The target was NAD(P)H-dependent oxidoreductase subunit E from Niameybacter sp., possibly a single domain of it: MEVKVCVGSACYVKGSHEVIEELHEFIKMYHLEKQVVLKAAFCLGHCTEAVSVEIDGTVYGVPKEGVKDFFDQQIYRSVRPCK

The starting binder was a 122-residue nanobody: QVQLVESGGGLVQPGGSLRLSCAASGFTSSILDMGWYRQAPGKQRELVARFGYGDATDYADSVKGRFTISGDNAKNTVYLQMNSLKPEDTAVYYCNALTVDYYDGDYLYYYWGQGTQVTVSS

The two are predicted to dock like this:
Amino acid sequence: MEVKVCVGSACYVKGSHEVIEELHEFIKMYHLEKQVVLKAAFCLGHCTEAVSVEIDGTVYGVPKEGVKDFFDQQIYRSVRPCK
Amino acid sequence: QVQLVESGGGLVQPGGSLRLSCAASGFTSSILDMGWYRQAPGKQRELVARFGYGDATDYADSVKGRFTISGDNAKNTVYLQMNSLKPEDTAVYYCNALTVDYYDGDYLYYYWGQGTQVTVSS
């Protein structure tokens, strides 16, 4: 599963570092390093108020305070061990 | 593979100063940002300062005005100048780096140094 996080300057000031850091920590915590990879992307969503994250062509706005909920709903449910 | 080499920790009296350095090597990837975190015994690791994309800086409220982060992009190095040190600054200080591997699919990697002890004690 590829998760692309916007690292452009506009997203960086919205908190892309914190989104990436928390996603890495959750991936490690749930032992998903072989199933989920984080990739850089640029200019995914100027229309969002949050950090743009793309999964399978769908762009999500992820606020730095909402990374846990995003991970649970969009990443963990897709790659759970019983899958 | 980025390797982070920390230096500059030690024992210092209250009101003193230390300068931490963190040099990144292993140049197969681009560094997006570097920063300093600290962890005191029995506490969660916390951000101290980050030197980020476009030279943006971010500081914990507890260190603003006393600590200064700076970077040298030519050397892939970040510095933390710590002034007016207090006993509550005592912790292991960790360097970290967020990188992008443009040669291998734009993968994001998060690296940590091994930590350097800072002790502020009379």

The site combined a helical surface of the target, including Tyr12, His17, Ile20, Glu21 and His24, with the strand from Val37 to Ala40 and loop residues such as Val7 and Phe42. All structures and binding outcomes here were computed rather than measured. Residues were numbered sequentially along each chain, not by an antibody scheme. Each step started from the best design so far, called the template.

The first step put methionine in place of Tyr53 in the binder's CDR2. Taken on its own, the change appeared neutral for predicted binding. The tyrosine had rested against target Ser9 and Tyr12, whereas methionine only grazed Val7 and Tyr12. That suggested the ring's packing contributed little in this design. The template kept its tyrosine.

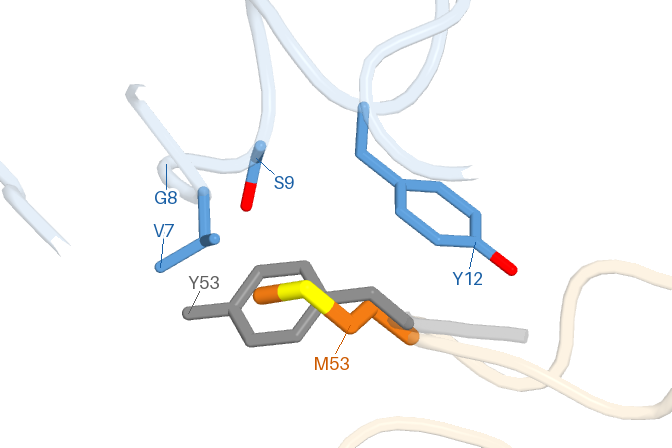
Methionine in place of binder Tyr53, with the old side chain in gray, the new one in orange, and target Val7, Gly8, Ser9 and Tyr12 in blue. Dashes in these pictures mark polar contacts in a single prediction; only those that persist from model to model count as bonds in the text.

With leucine in place of Tyr102 in CDR3, the binder was predicted to match the template. Both side chains lay against target Phe42, so an aliphatic group seemed to cover this hydrophobic ring about as well as an aromatic one. The change was not carried forward.

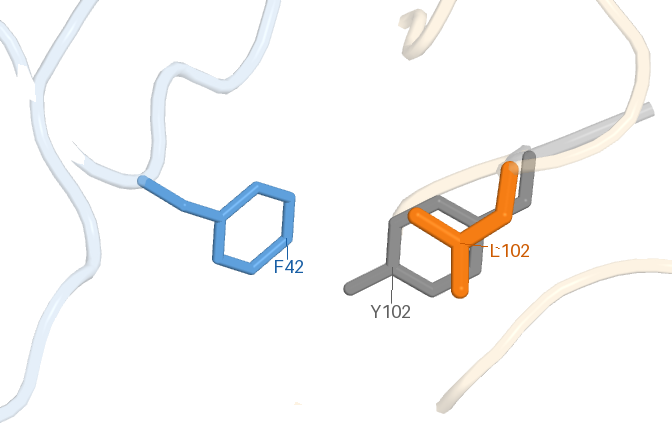
Leucine in place of binder Tyr102, beside target Phe42.

The next step combined phenylalanine in place of Arg50, in CDR2, with valine in place of Tyr110, in CDR3. This variant was expected to bind more tightly than the template. Arg50 had touched and hydrogen-bonded to target His17; phenylalanine gave up the bond and packed against both His17 and Tyr12. Tyr110 had also bonded to His17 while lying across His17, Glu21 and His24, and valine kept only the His24 contact.

Elsewhere, binder Leu47 met target Glu18, binder Asn96 gained a hydrogen bond to His17, and binder Trp112 settled against Glu21. Phenylalanine may have suited the neighboring target rings, and the smaller valine may have let the helix sit closer, but neither change was tested alone. Both entered the template.

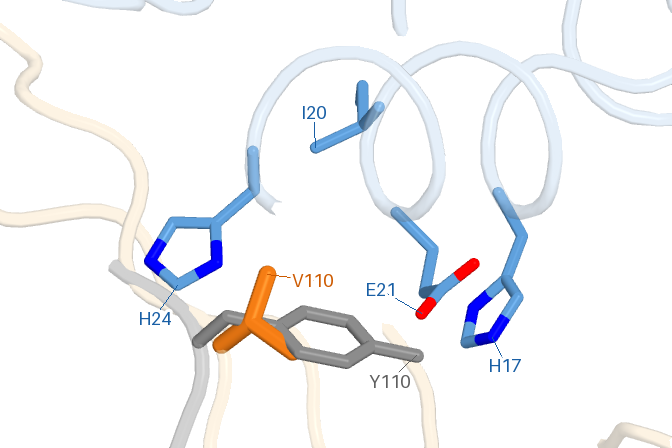
Valine in place of binder Tyr110, with target His17, Ile20, Glu21 and His24.

Tryptophan in place of Leu108, in CDR3, was classed as strongly reducing predicted affinity. Leucine had fitted against target Ile20, Leu38, Lys39 and Ala40, where helix met strand, and its backbone had hydrogen-bonded to that of Leu38. The variant could not be placed reliably, so its contacts were unknown. The bulky indole plausibly did not fit this junction, and leucine stayed.

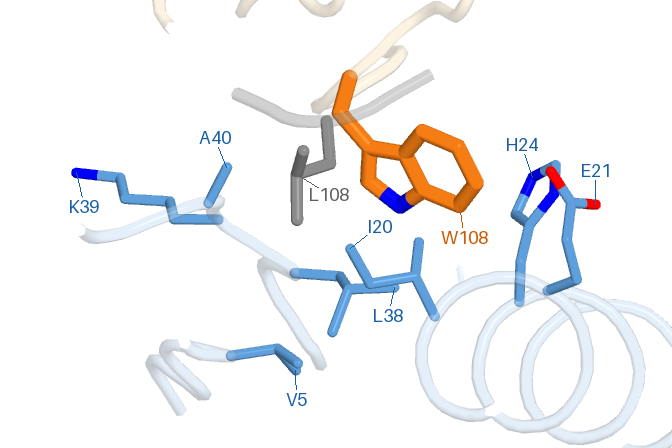
Tryptophan in place of binder Leu108, with target Val5, Ile20, Glu21, His24, Leu38, Lys39 and Ala40.

On its own, alanine in place of Asp33, in CDR1, appeared to disfavor binding in the model. Aspartate had packed against target Tyr12 and His17 and hydrogen-bonded to both. Alanine, with no polar side-chain atoms, retained only packing on Tyr12. Binder Tyr37 also lost its bond to His17, and binder Tyr53 its contact with Ser9. The thinner polar network probably cost this particular template something, and the change was dropped.

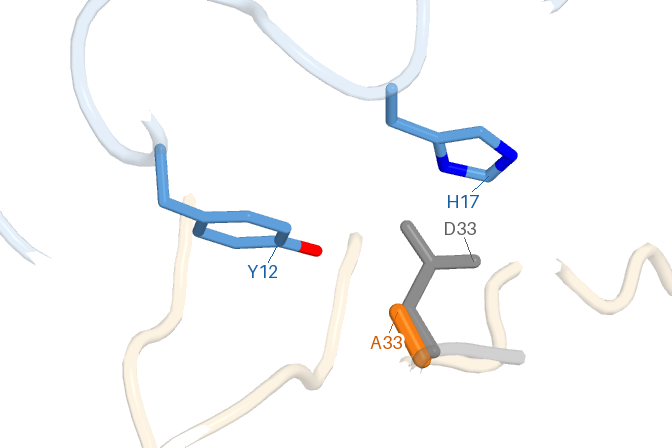
Alanine in place of binder Asp33, with target Tyr12 and His17.

With glutamate in place of Asp33, the binder was predicted to underperform the template. No dependable pose emerged to show what became of the bonds to target Tyr12 and His17. Because glutamate kept the charge and added a methylene, the result suggested that negative charge was not enough and that reach or fit mattered. Aspartate was retained.

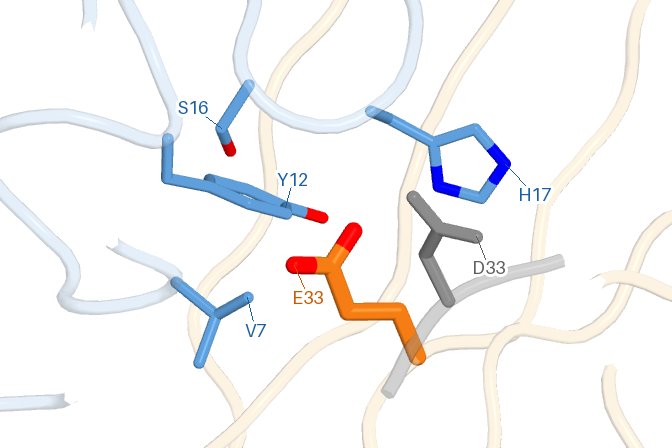
Glutamate in place of binder Asp33, with target Val7, Tyr12, Ser16 and His17.

The variant with phenylalanine in place of Tyr53 was expected to bind about as tightly as the template. Either ring leaned on target Ser9, so the hydroxyl seemed dispensable here, in keeping with the earlier tolerance of methionine. The template was unchanged.

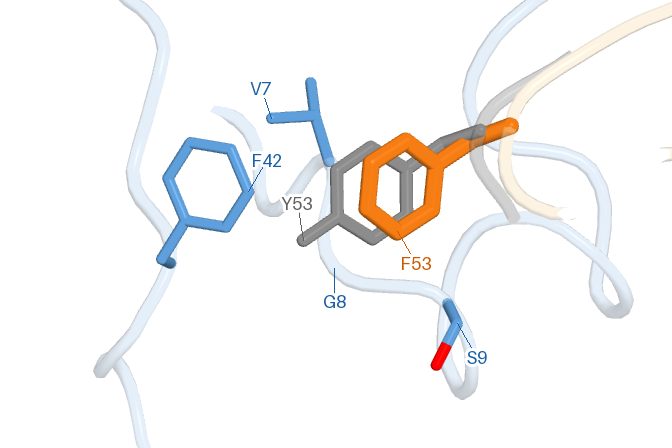
Phenylalanine in place of binder Tyr53, with target Val7, Gly8, Ser9 and Phe42.

For valine in place of Asn96, at the base of CDR3, the computed call was affinity-reducing. Asparagine had hydrogen-bonded to target His17, which a valine side chain could not do, and the variant had no trustworthy placement. Either the lost polarity or the branched shape might have been responsible. Asn96 remained.

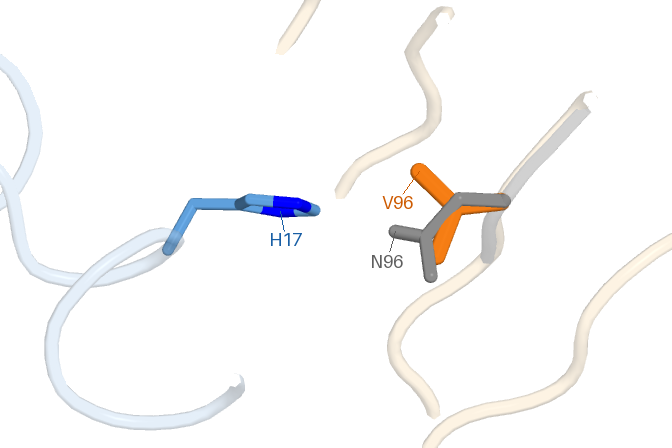
Valine in place of binder Asn96, overlaid on the earlier design's pose, with target His17.

Taken alone, isoleucine in place of Leu98, in CDR3, appeared to favor predicted binding. Both isomers packed against target His17 and Ile20. Binder Leu32 gained contact with target Tyr12, while Asn96 lost its bond to His17, suggesting that this bond was not essential. Moving the branch point may have refined the fit against the helix, though the contacts did not clearly explain the gain. Ile98 joined the template.

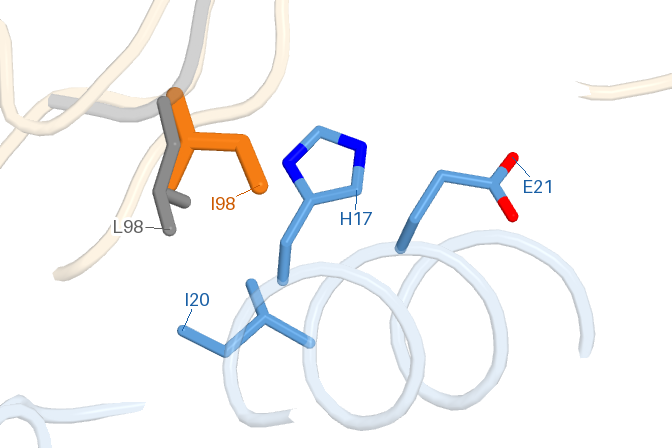
Isoleucine in place of binder Leu98, with target His17, Ile20 and Glu21.

With glycine in place of Asp33, the binder was predicted to perform about as well as this new template. Aspartate's hydrogen bonds and packing with target Tyr12 and His17 gave way to only faint contact. Binder Tyr37 lost its bond to His17, and Tyr53 no longer rested on Tyr12. The contacts did not explain why these losses were tolerated when alanine had fared worse on the previous template. Asp33 was kept.

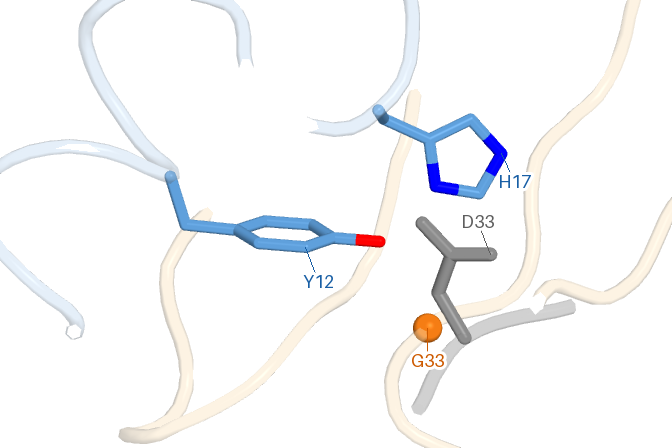
Glycine in place of binder Asp33, with target Tyr12 and His17.

A variant carrying histidine in place of Val110 was expected to bind far more weakly than the template. Valine had sat against target His24, and histidine yielded no reliable pose. A larger, polar ring may have crowded the helix, a reading consistent with the earlier gain when tyrosine left this position as part of a paired change. Valine stayed.

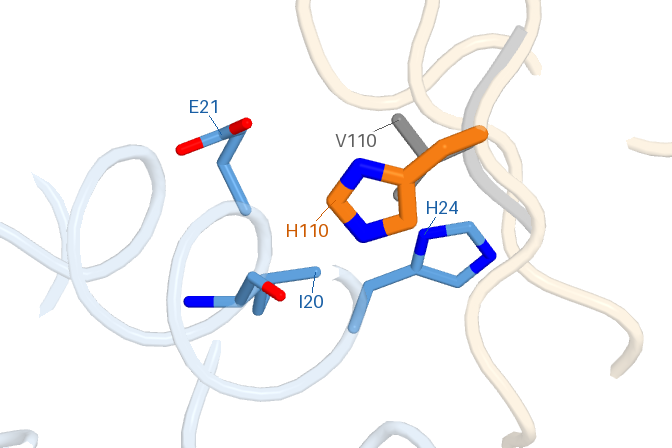
Histidine in place of binder Val110, overlaid on the earlier design's pose, with target Ile20, Glu21 and His24.

Tyrosine in place of Asp106, in CDR3, was classed as neutral for predicted affinity. Both residues touched target Ala40 and paired with it through a main-chain hydrogen bond, and tyrosine also reached Phe42. Binder Tyr37 gained packing on target His17, and binder Arg45 formed a salt bridge with Glu21. The extra contacts brought no clear benefit, and the change was not adopted.

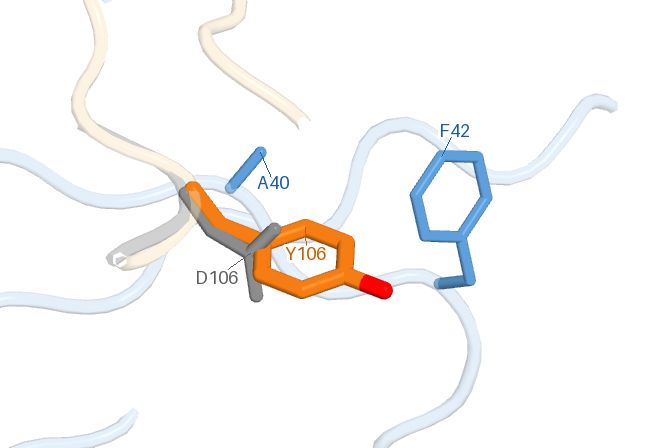
Tyrosine in place of binder Asp106, with target Ala40 and Phe42.

Taken together, phenylalanine in place of Asn96 and isoleucine in place of Leu108 appeared to disfavor modelled binding severely. In the template, Asn96 only brushed target His17, while Leu108 packed among Ile20, Leu38, Lys39 and Ala40 and bonded to the Leu38 backbone. Neither new residue could be positioned with confidence. Bulk at 96, altered branching at 108, or both could have spoiled the fit, and the step could not separate them. Both were discarded.

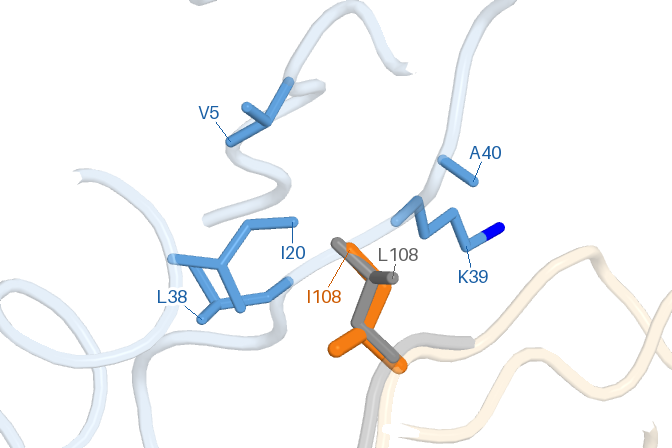
Isoleucine in place of binder Leu108, with target Val5, Ile20, Leu38, Lys39 and Ala40.

With threonine in place of Gly52, in CDR2, the binder was predicted to outperform the template. Glycine had scarcely reached target Tyr12, whereas threonine packed against it. In the binder framework, Tyr37 gained packing on target His17 and Arg45 a salt bridge with Glu21. Those same framework contacts had accompanied the neutral Tyr106 change, so filling the space beside Tyr12 seemed the likelier cause. Thr52 was carried forward.

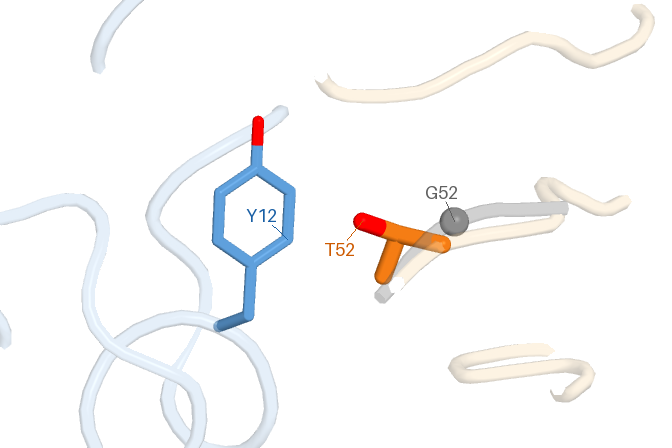
Threonine in place of binder Gly52, beside target Tyr12.

The variant with isoleucine in place of Leu32, in CDR1, was expected to bind more weakly than the template. Leucine had contacted target Val7, and isoleucine reached both Val7 and Tyr12, but a salt bridge between binder Asp58 and target Lys64 disappeared. Branching closer to the backbone may have shifted the binder enough to trade that charge pair for local packing. The template kept Leu32.

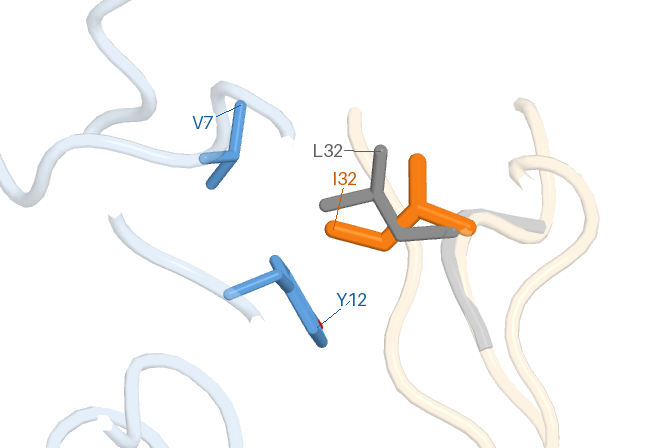
Isoleucine in place of binder Leu32, with target Val7 and Tyr12.

Glycine in place of Asp33 was then tried on the template containing Thr52, and the computed call was strongly affinity-reducing. Aspartate had bonded to and packed against target Tyr12 and His17; glycine held no consistent contact. Binder Tyr37 lost both its bond and its packing with His17. Binder Asp58 left target Lys64 to bond and pack with His17, and binder Ala56 moved onto Tyr12, suggesting a rearranged interface. The same change had been neutral before Thr52 arrived, so the need for aspartate apparently depended on its surroundings. Asp33 stayed.

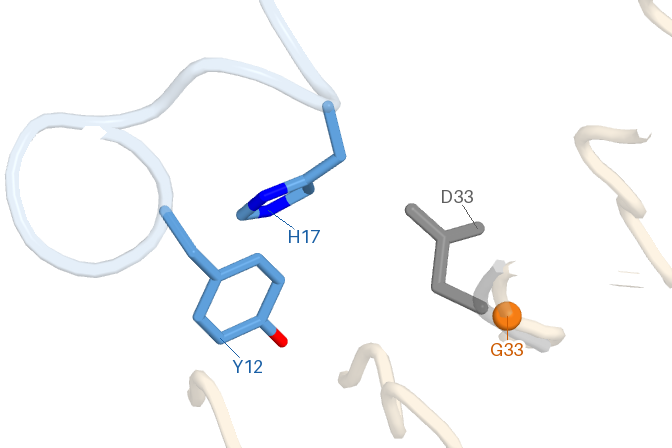
Glycine in place of binder Asp33, shown with target Tyr12 and His17.

By itself, arginine in place of Asp106 appeared to disfavor predicted binding. The main-chain bond to target Ala40 persisted, so the contacts offered no explanation. Since uncharged tyrosine had been tolerated, the added positive charge was a more plausible cause than loss of the acid, perhaps through repulsion from target Lys39. The change was not kept.

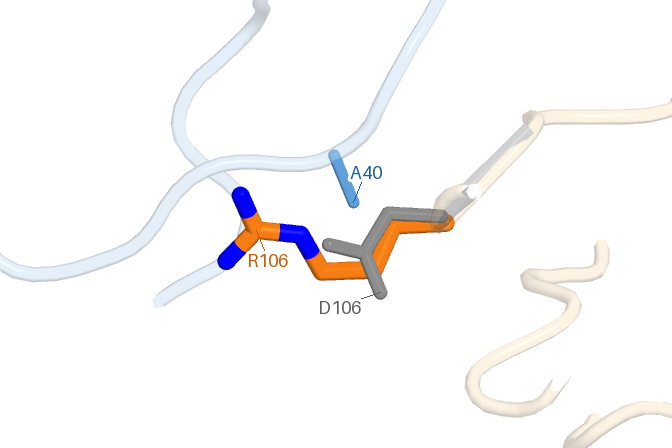
Arginine in place of binder Asp106, beside target Ala40.

The best design overall carried phenylalanine in place of Arg50, threonine in place of Gly52, isoleucine in place of Leu98 and valine in place of Tyr110. It was predicted to bind far better than the starting nanobody, with moderate confidence in the modelled interface.

Its sequence was: QVQLVESGGGLVQPGGSLRLSCAASGFTSSILDMGWYRQAPGKQRELVAFFTYGDATDYADSVKGRFTISGDNAKNTVYLQMNSLKPEDTAVYYCNAITVDYYDGDYLYVYWGQGTQVTVSS

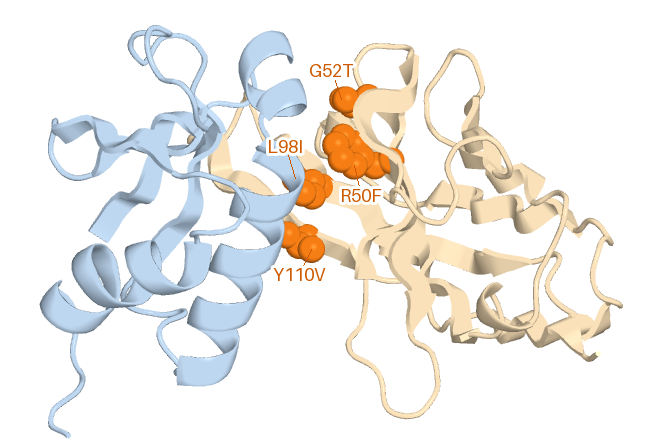
The whole final complex, with the target in pale blue, the binder in pale orange, and side chains that differ from the start as orange spheres.

The predictions favored a binder that enclosed target Tyr12 and His17 with both packing and hydrogen bonds. On the binder, that meant a short aspartate at 33 and threonine at 52, alongside Tyr37, the small polar Asn96 and the aromatic Phe50. Along the target helix they favored compact hydrophobic side chains, Ile98 against His17 and Ile20 and Val110 against His24, although Val110 and Phe50 were introduced only as a pair. Binder Leu108 filled the junction of helix and strand, the backbones of binder residues 106 and 108 paired with target Ala40 and Leu38, and binder Leu32 covered target Val7. In the final model, salt bridges joined binder Arg45 to target Glu21 and Glu25, and binder Asp58 to target Lys64.

Binder positions 53 and 102 accepted the other hydrophobic residues tried. The predictions argued against bulky rings at 108 or 110, valine at 96, the pairing of Phe96 with Ile108, isoleucine at 32 and arginine at 106. They also favored leaving Asp33 at its own length, since glycine was tolerated there only before threonine occupied position 52.